A minibinder against phosphoribosylglycinamide formyltransferase

The starting design, a 91-residue minibinder, gripped phosphoribosylglycinamide formyltransferase from Actinomycetes with a helix and the edge of a sheet. All structures and outcomes here were computed, and none was tested experimentally.

Target: MADFRVAVFASHTGTNLRALHQSSLRPAAAFRLALVLSNNGGSGALAYARAHAIPAAHMSGVTHPDPDQLDTAICTLLNERKISLIVTAGYMKNIGPCTLKSYAGKIINVHPSLLPRHGGKGMYGRAVHESVLASGDRITGPSVHIVTAEYDAGPVIAQHELPVQPDETVESLSERVLAAEHILLPTVVQDLAVHAI

Starting design: MSRRARLAERLLDRLVPRPRPAGRRARRLRRLRRFLAELLGLSEDEAVEAYVDPDGSLVFALATDDDVYFVRRRPDGRIRIQTFLVRDVER

In silico complex, binder last:
Amino acid sequence: MADFRVAVFASHTGTNLRALHQSSLRPAAAFRLALVLSNNGGSGALAYARAHAIPAAHMSGVTHPDPDQLDTAICTLLNERKISLIVTAGYMKNIGPCTLKSYAGKIINVHPSLLPRHGGKGMYGRAVHESVLASGDRITGPSVHIVTAEYDAGPVIAQHELPVQPDETVESLSERVLAAEHILLPTVVQDLAVHAI
Amino acid sequence: MSRRARLAERLLDRLVPRPRPAGRRARRLRRLRRFLAELLGLSEDEAVEAYVDPDGSLVFALATDDDVYFVRRRPDGRIRIQTFLVRDVER
């Protein structure tokens, strides 16, 4: 069995964290969650991790006031835990330069649109779905991309396309795209894990 | 062959010109296919065999009661999933 170890970075509740964790428990899974890291010590993501015996770390400006020391500490922790892949899912902080360099090409994020459409600064949550509906797009869906120093600019490595329905609302679209995220993200992680062996 | 498998094959017939079976080279893709089937609550036999298209991409399909998923993995590792409504595939 391959020891493909995944760290999830999340700021809040982490619905993608939960979907990814549940998928990792399936018999065919080739990866495991080895760390959940949050900048918020009271986050639902950390509570979920602790409840399921996944190593959990609160690392933020509160724990390490110097940003360079914070970045180095995160990078050191990832290396100590032999992390193969970082998944950011609702993580609202920048990845520091030490971590970006050490994990170049090994940091992925999920975004709720078919990038490059409806991406960029400020495009998260409801705003993405509002933009899709206003544009008249007939297809939408999430993207998974490599995280680089430039916001949402890394290469897209996977997409899940679904039709925009004629009577779609922001609420119904967000639910359908979120369900697609819960399929796409674990599929990408699985594919990366299988091909690392 | 199950109804779901037949729906998945109908979609593949529409989207993959001149399909060629992937054979043993698709071992890693079979694990991905099994994983995705498990994720969707399907048995392994409800995922269609993988095919290779002319550009070397591996393709397969899976159907649930409501949706059919077309999955394409390019030689460079990029993945595209497309969701179709079952009723649109049956037409």
């Amino acid at each position: 069995m391959a020891d493909f170890r995944v760290a999830v970075f999340a700021s809040h509740t982490g619905t993608n964290l939960r979907a990814l964790h549940q998928s990792s428990l399936r018999p065919a899974a080739a990866f495991r969650l080895a760390l959940v890291l949050s900048n918020n010590g009271g986050s639902g993501a950390l509570a979920y991790a602790r409840a399921h015996a996944i190593p959990a770390a609160h690392m933020s400006g509160v724990t390490h006031p110097d940003p360079d020391q914070l970045d180095t500490a995160i990078c050191t922790l990832l290396n100590e835990r032999k992390i193969s892949l970082i998944v950011t899912a609702g993580y609202m902080k920048n990845i520091g330069p030490c971590t970006l360099k050490s994990y170049a090409g090994k940091i992925i994020n999920v975004h709720p649109s078919l990038l490059p459409r409806h991406g960029g600064k400020g495009m998260y949550g409801r705003a993405v779905h509002e933009s899709v509906l206003a544009s008249g797009d007939r297809i939408t869906g999430p993207s998974v991309h490599i995280v680089t120093a430039e916001y949402d600019a890394g290469p897209v490595i996977a997409q899940h396309e679904l039709p925009v329905q004629p009577d779609e609302t922001v609420e119904s679209l967000s639910e359908r795209v979120l369900a697609a995220e819960h399929i796409l993200l674990p599929t990408v992680v699985q594919d990366l894990a299988v091909h690392a062996i | 062959m199950s109804r779901r498998a037949r729906l998945a094959e109908r979609l593949l017939d529409r989207l993959v010109p001149r399909p060629r079976p992937a054979g043993r080279r698709a071992r890693r893709l079979r694990r991905l296919r099994r994983f995705l089937a498990e994720l969707l609550g399907l048995s392994e036999d409800e995922a269609v065999e993988a095919y290779v298209d002319p550009d070397g991409s591996l393709v397969f399909a899976l159907a649930t009661d409501d949706d059919v998923y077309f999955v394409r993995r390019r030689p460079d590792g990029r993945i595209r999933i497309q969701t179709f409504l079952v009723r649109d595939v049956e037409r």

The binder's second helix rested on two target helices and a loop, with its Phe35 nestled among the target's Ser23, Ala28, Ala29, Phe31, Pro186 and Gln190. Its fourth strand paired with the target's backbone from Ile157 to Glu161. All mutations below were in the binder.

1. With arginine in place of Leu32, isoleucine in place of Phe35 and valine in place of Leu39, the predicted hold became much looser. Arg32 left the target's Thr187, Gln190 and Asp191 to hydrogen-bond with His195, while Ile35 reached only Gln190. The helix had probably lost its hydrophobic footing.

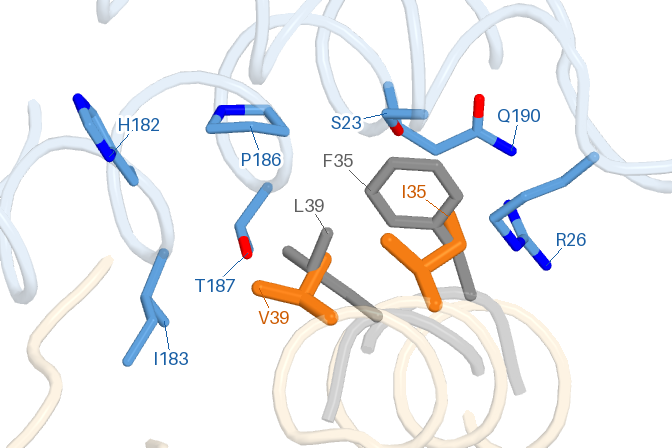
Isoleucine replacing Phe35 and valine replacing Leu39 near the target's Ser23, Ile183 and Gln190, with old side chains gray, new ones orange and target residues blue. Only one of the repeated predictions is pictured each time, with dashes for its possible hydrogen bonds; the text follows the consensus of the predictions, so the two can differ.

2. Threonine in place of Arg73, glutamine in place of Arg78 and alanine in place of Ile79 gave a negative binding outlook in the prediction. Thr73 lacked arginine's salt bridge to the target's Asp191 and hydrogen bond to His195. Ala79 preserved the strand pairing but no longer leaned on Asp191.

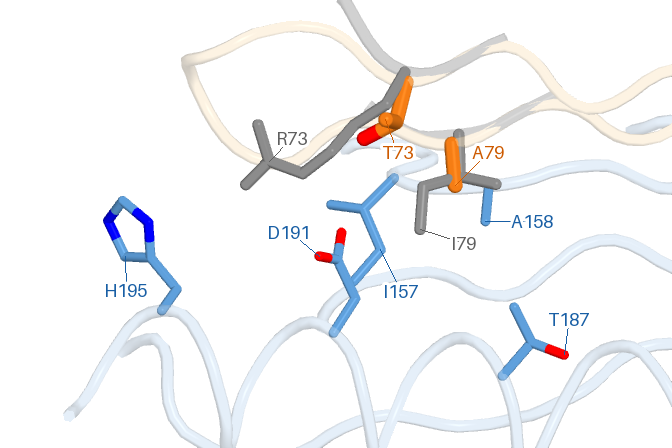
Alanine replacing Ile79 and threonine replacing Arg73 near the target's Ile157, Asp191 and His195.

3. For the candidate with lysine in place of Leu32, asparagine in place of Phe35 and phenylalanine in place of Arg80, predicted affinity declined sharply. Neither polar newcomer on the helix kept a lasting contact, and uncharged Phe80 gave up the salt bridge to the target's Glu161.

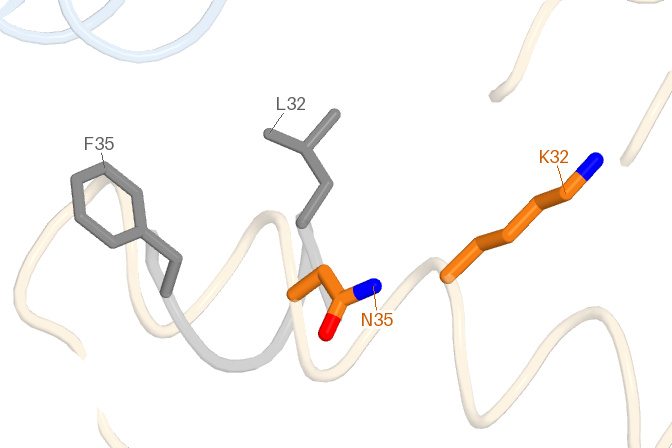
Asparagine replacing Phe35 and lysine replacing Leu32, with the old binder overlaid on the new pose and no target residue near enough to draw.

4. Carrying isoleucine in place of Leu32, histidine in place of Gly77 and valine in place of Ile81, this candidate fell far below the current lead, still the starting design, in modelled binding. Ile32 shifted from the target's Thr187 and Gln190 toward Val194, and the shorter Val81 lost Leu184. Shape apparently mattered as well as hydrophobicity.

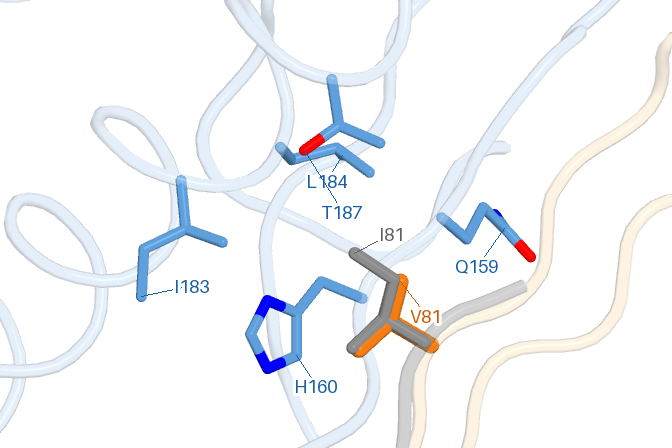
Valine replacing Ile81 near the target's His160 and Leu184.

5. Lysine in place of Arg28, with aspartate in place of both Glu38 and Glu44, tightened the predicted hold. Lys28 lay against the target's Val194 and His195, as arginine had, and Asp44 stayed clear of the interface. Asp38 traded glutamate's loop contacts for a salt bridge to the target's Arg26, a possible source of the gain. All three mutations entered the current lead.

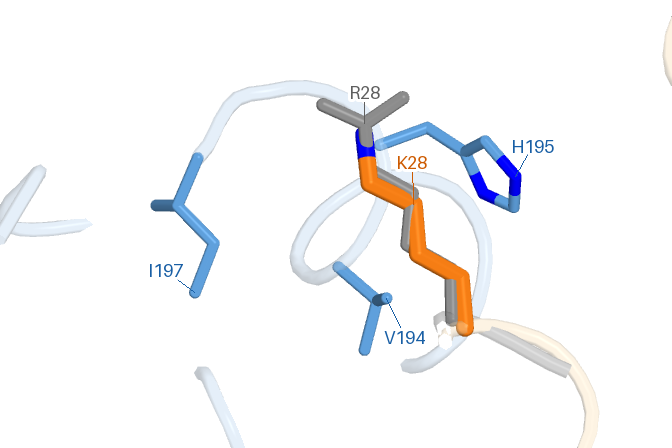
Lysine replacing Arg28 near the target's Val194 and His195.

6. The computed binding outlook was negative for lysine in place of Arg73, tryptophan in place of Arg80 and arginine in place of Leu85. Lys73 retained the polar bonds to the target's Asp191 and His195. Trp80, however, forfeited the salt bridge to Glu161 and a hydrogen bond to Gln159 on the target, which may have been the cost.

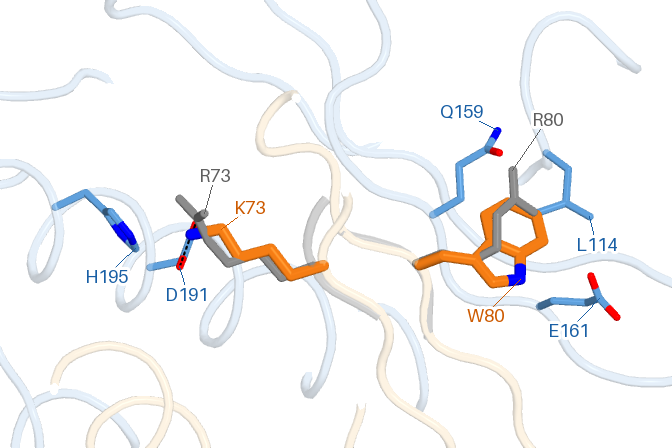
Lysine replacing Arg73 and tryptophan replacing Arg80 near the target's Gln159, Glu161 and Asp191.

7. With histidine in place of Phe35, alanine in place of Asp55 and proline in place of Leu85, predicted affinity held about steady. His35 kept most of phenylalanine's neighbors and hydrogen-bonded to the target's Ser23 backbone, suggesting that a similarly sized flat ring could serve. Pro85 met the target's Pro163. The current lead was unchanged.

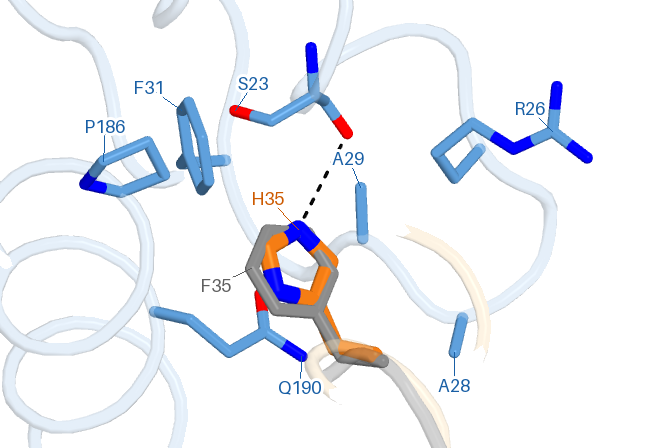
Histidine replacing Phe35 near the target's Ser23, Ala28 and Pro186.

8. A candidate bearing methionine in place of Leu32, tryptophan in place of Phe35 and serine in place of Arg73 underperformed the current lead in predicted binding. Trp35 occupied much the same site and hydrogen-bonded to the target's Thr187, which Met32 no longer touched. Ser73 hydrogen-bonded to the target's Asp191 but offered no charge and missed His195.

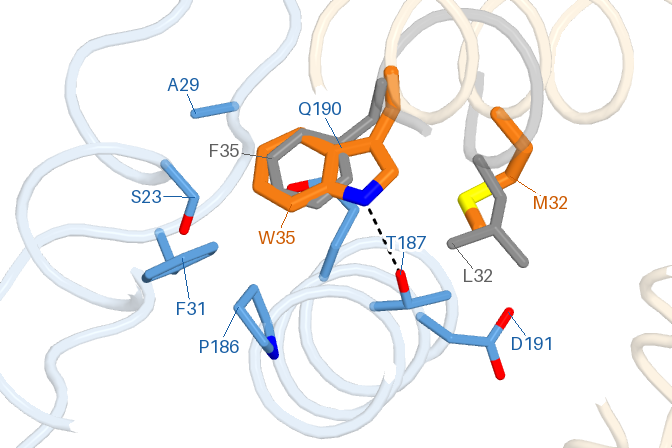
Tryptophan replacing Phe35 and methionine replacing Leu32 near the target's Phe31, Thr187 and Gln190.

9. Isoleucine in place of Val16, lysine in place of Arg31 and serine in place of Thr83 loosened the modelled hold. Lys31 lost the hydrogen bonds that arginine's forked tip had made to the target's backbone at Ala28 and Ala29. Ser83 kept its hydrogen bonds but, lacking threonine's methyl group, lost touch with the target's Leu162.

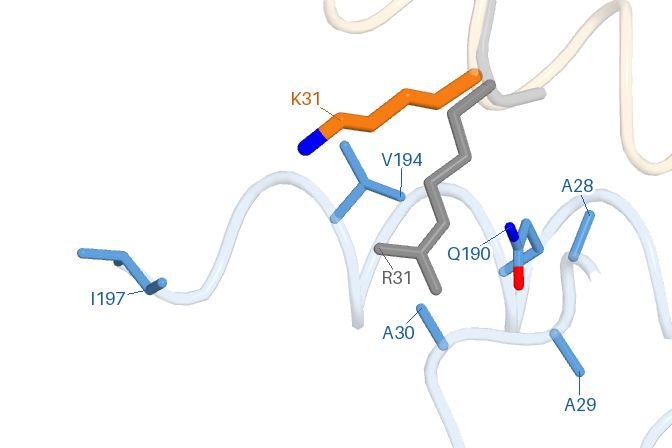
Lysine replacing Arg31 near the target's Ala28, Ala29 and Val194.

10. For lysine in place of Arg34, proline in place of Leu39 and asparagine in place of Ile81, the predicted binding outlook was unfavorable. Asn81 stayed paired with the target's strand but lost isoleucine's packing against Leu184 and Thr187. Pro39 moved from the target's Ser23 to Arg26 and may have strained the binder's helix.

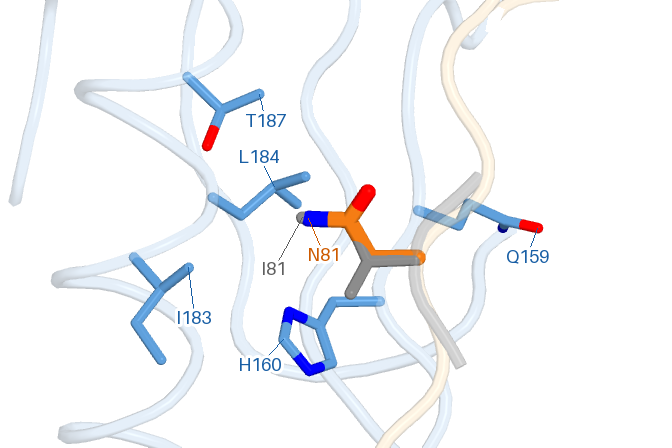
Asparagine replacing Ile81 near the target's His160, Leu184 and Thr187.

11. Predicted affinity declined with asparagine in place of Arg73, methionine in place of Gln82 and glutamate in place of Leu85. Short, neutral Asn73 only grazed the target's Asp191 and His195. A new hydrogen bond from Glu85 to the target's Gln165 apparently did not make up for the lost salt bridge.

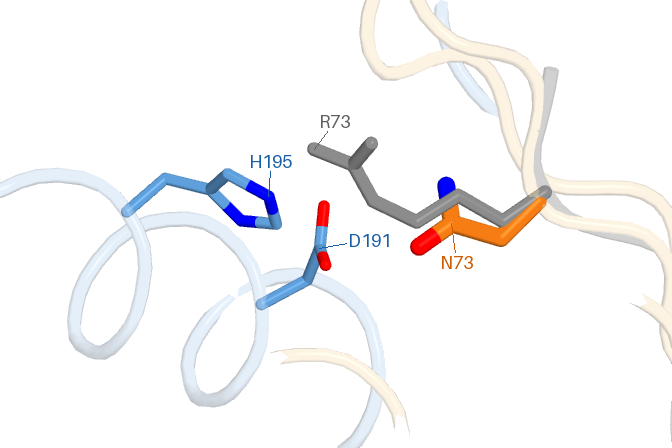
Asparagine replacing Arg73 near the target's Asp191 and His195.

12. With arginine in place of Lys28, isoleucine in place of Phe35 and histidine in place of Arg80, the candidate trailed the current lead badly in computed binding. Ile35 touched only the target's Ala28, again suggesting that a branched chain filled the ring's site poorly. Arg28 lost contact, and His80 hydrogen-bonded to the target's Glu161 without a salt bridge.

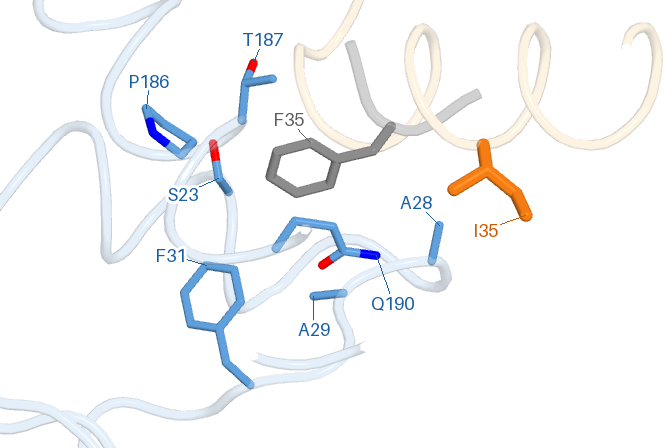
Isoleucine replacing Phe35 near the target's Ala28, Phe31 and Pro186.

13. Aspartate in place of Glu46, proline in place of Leu85 and glutamate in place of Asp88 left the predicted hold about the same. Pro85 brushed the target's Pro163, while the other two stayed off the interface. The binder's Arg31 lost its hydrogen bonds to the target's loop, so these were perhaps not essential. Nothing was carried forward.

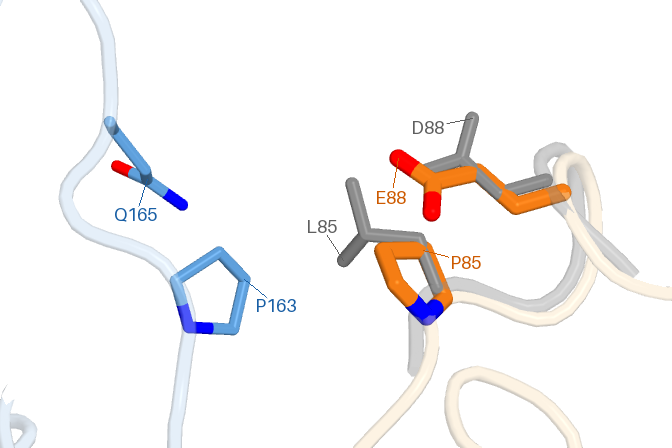
Proline replacing Leu85 and glutamate replacing Asp88, with the target's Pro163 and Gln165.

14. The computed binding outlook was positive for asparagine in place of Leu39, valine in place of Ala47 and proline in place of Leu85. Leucine had merely rested against the target's Ser23, whereas Asn39 hydrogen-bonded to both Ser23 and Arg26, although the binder's Asp38 lost its salt bridge. Pro85 met the target's Pro163 but had appeared in two neutral candidates, and Val47 made no lasting contact, so asparagine seemed the likeliest contributor. This became the current lead.

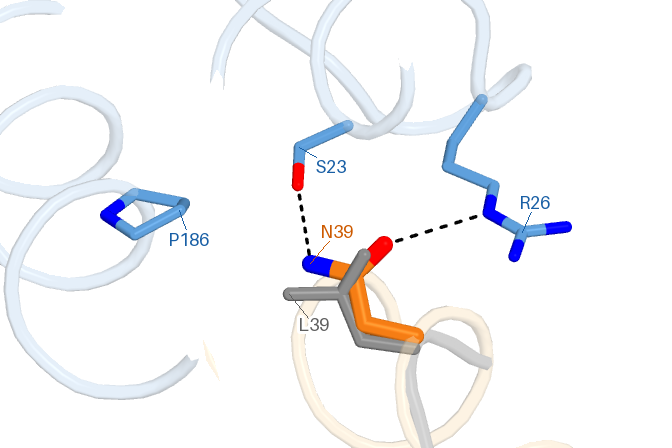
Asparagine replacing Leu39 near the target's Ser23 and Arg26.

15. With leucine in place of Arg31, tyrosine in place of Leu40 and threonine in place of Ile79, predicted affinity dropped steeply. Leu31 kept the target's Val194 but let go of the loop from Ala28 to Ala30. Thr79 lost its packing on the target's Asp191, while Tyr40, like leucine, lay against Ile183. No single mutation could be blamed.

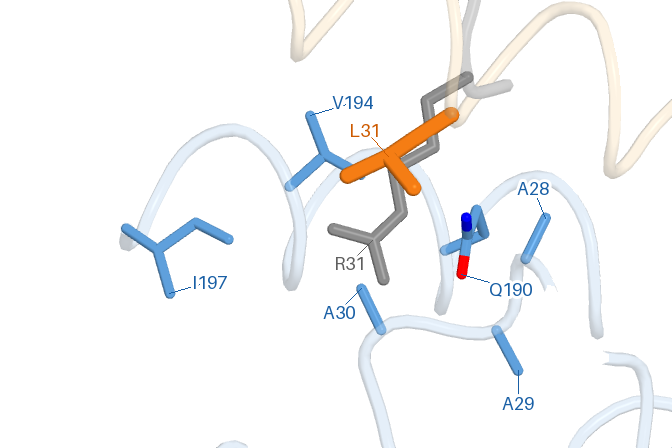
Leucine replacing Arg31 near the target's Ala28, Ala29 and Val194.

16. Valine in place of Phe35, tryptophan in place of Tyr69 and tyrosine in place of Ile79 put the candidate far behind the current lead in modelled binding. Val35 reached only the target's Thr187 and Gln190, and the binder's Lys28 and Arg31 also lost contacts, suggesting that the helix had shifted. Trp69 kept tyrosine's contacts, and Tyr79 preserved the strand pairing.

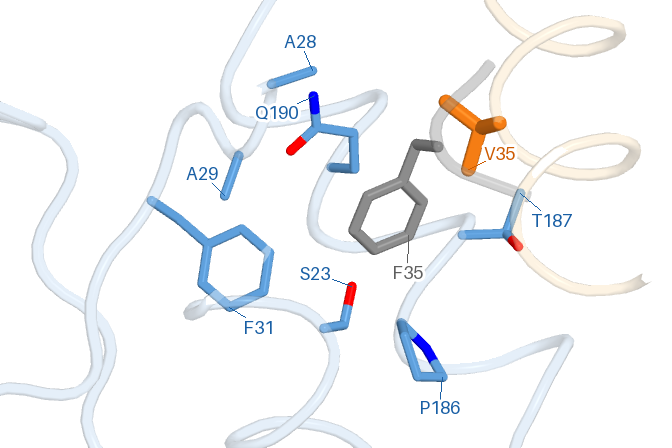
Valine replacing Phe35 near the target's Phe31, Thr187 and Gln190.

Candidate 14 was the best overall, with a confidently modelled interface and better predicted binding than the start. It carried Lys28, Asp38, Asp44, Asn39, Val47 and Pro85.

Final design: MSRRARLAERLLDRLVPRPRPAGRRARKLRRLRRFLADNLGLSDDEVVEAYVDPDGSLVFALATDDDVYFVRRRPDGRIRIQTFPVRDVER

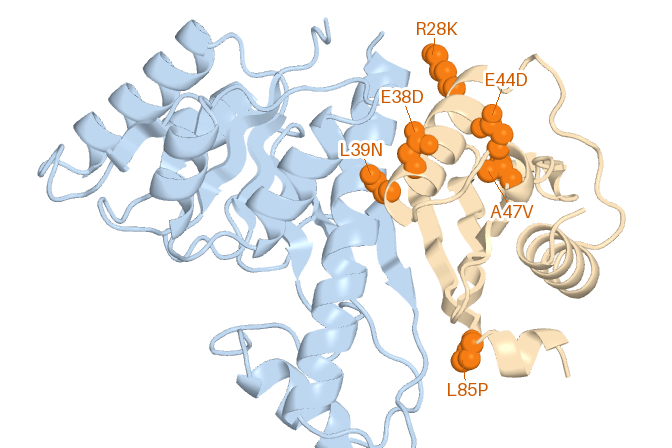
The final complex, with the target pale blue, the binder pale orange and side chains differing from the start as orange spheres.

Because mutations came in threes, the preferences of individual positions remained inferences. On the binder's helix, the predictions favored a flat ring at 35, phenylalanine or possibly histidine, flanked by Leu32 and Arg31. Facing the target's Ser23 and Arg26, they favored short polar side chains, Asp38 and Asn39. On the binder's sheet, they favored an intact edge strand, with Ile79 and Ile81 for packing and with Arg73 and Arg80 opposite the target's acidic Asp191 and Glu161. They argued against branched aliphatic or small polar residues at 35, smaller side chains at 79 and 81, and removing the positive charge at 31, 73 or 80.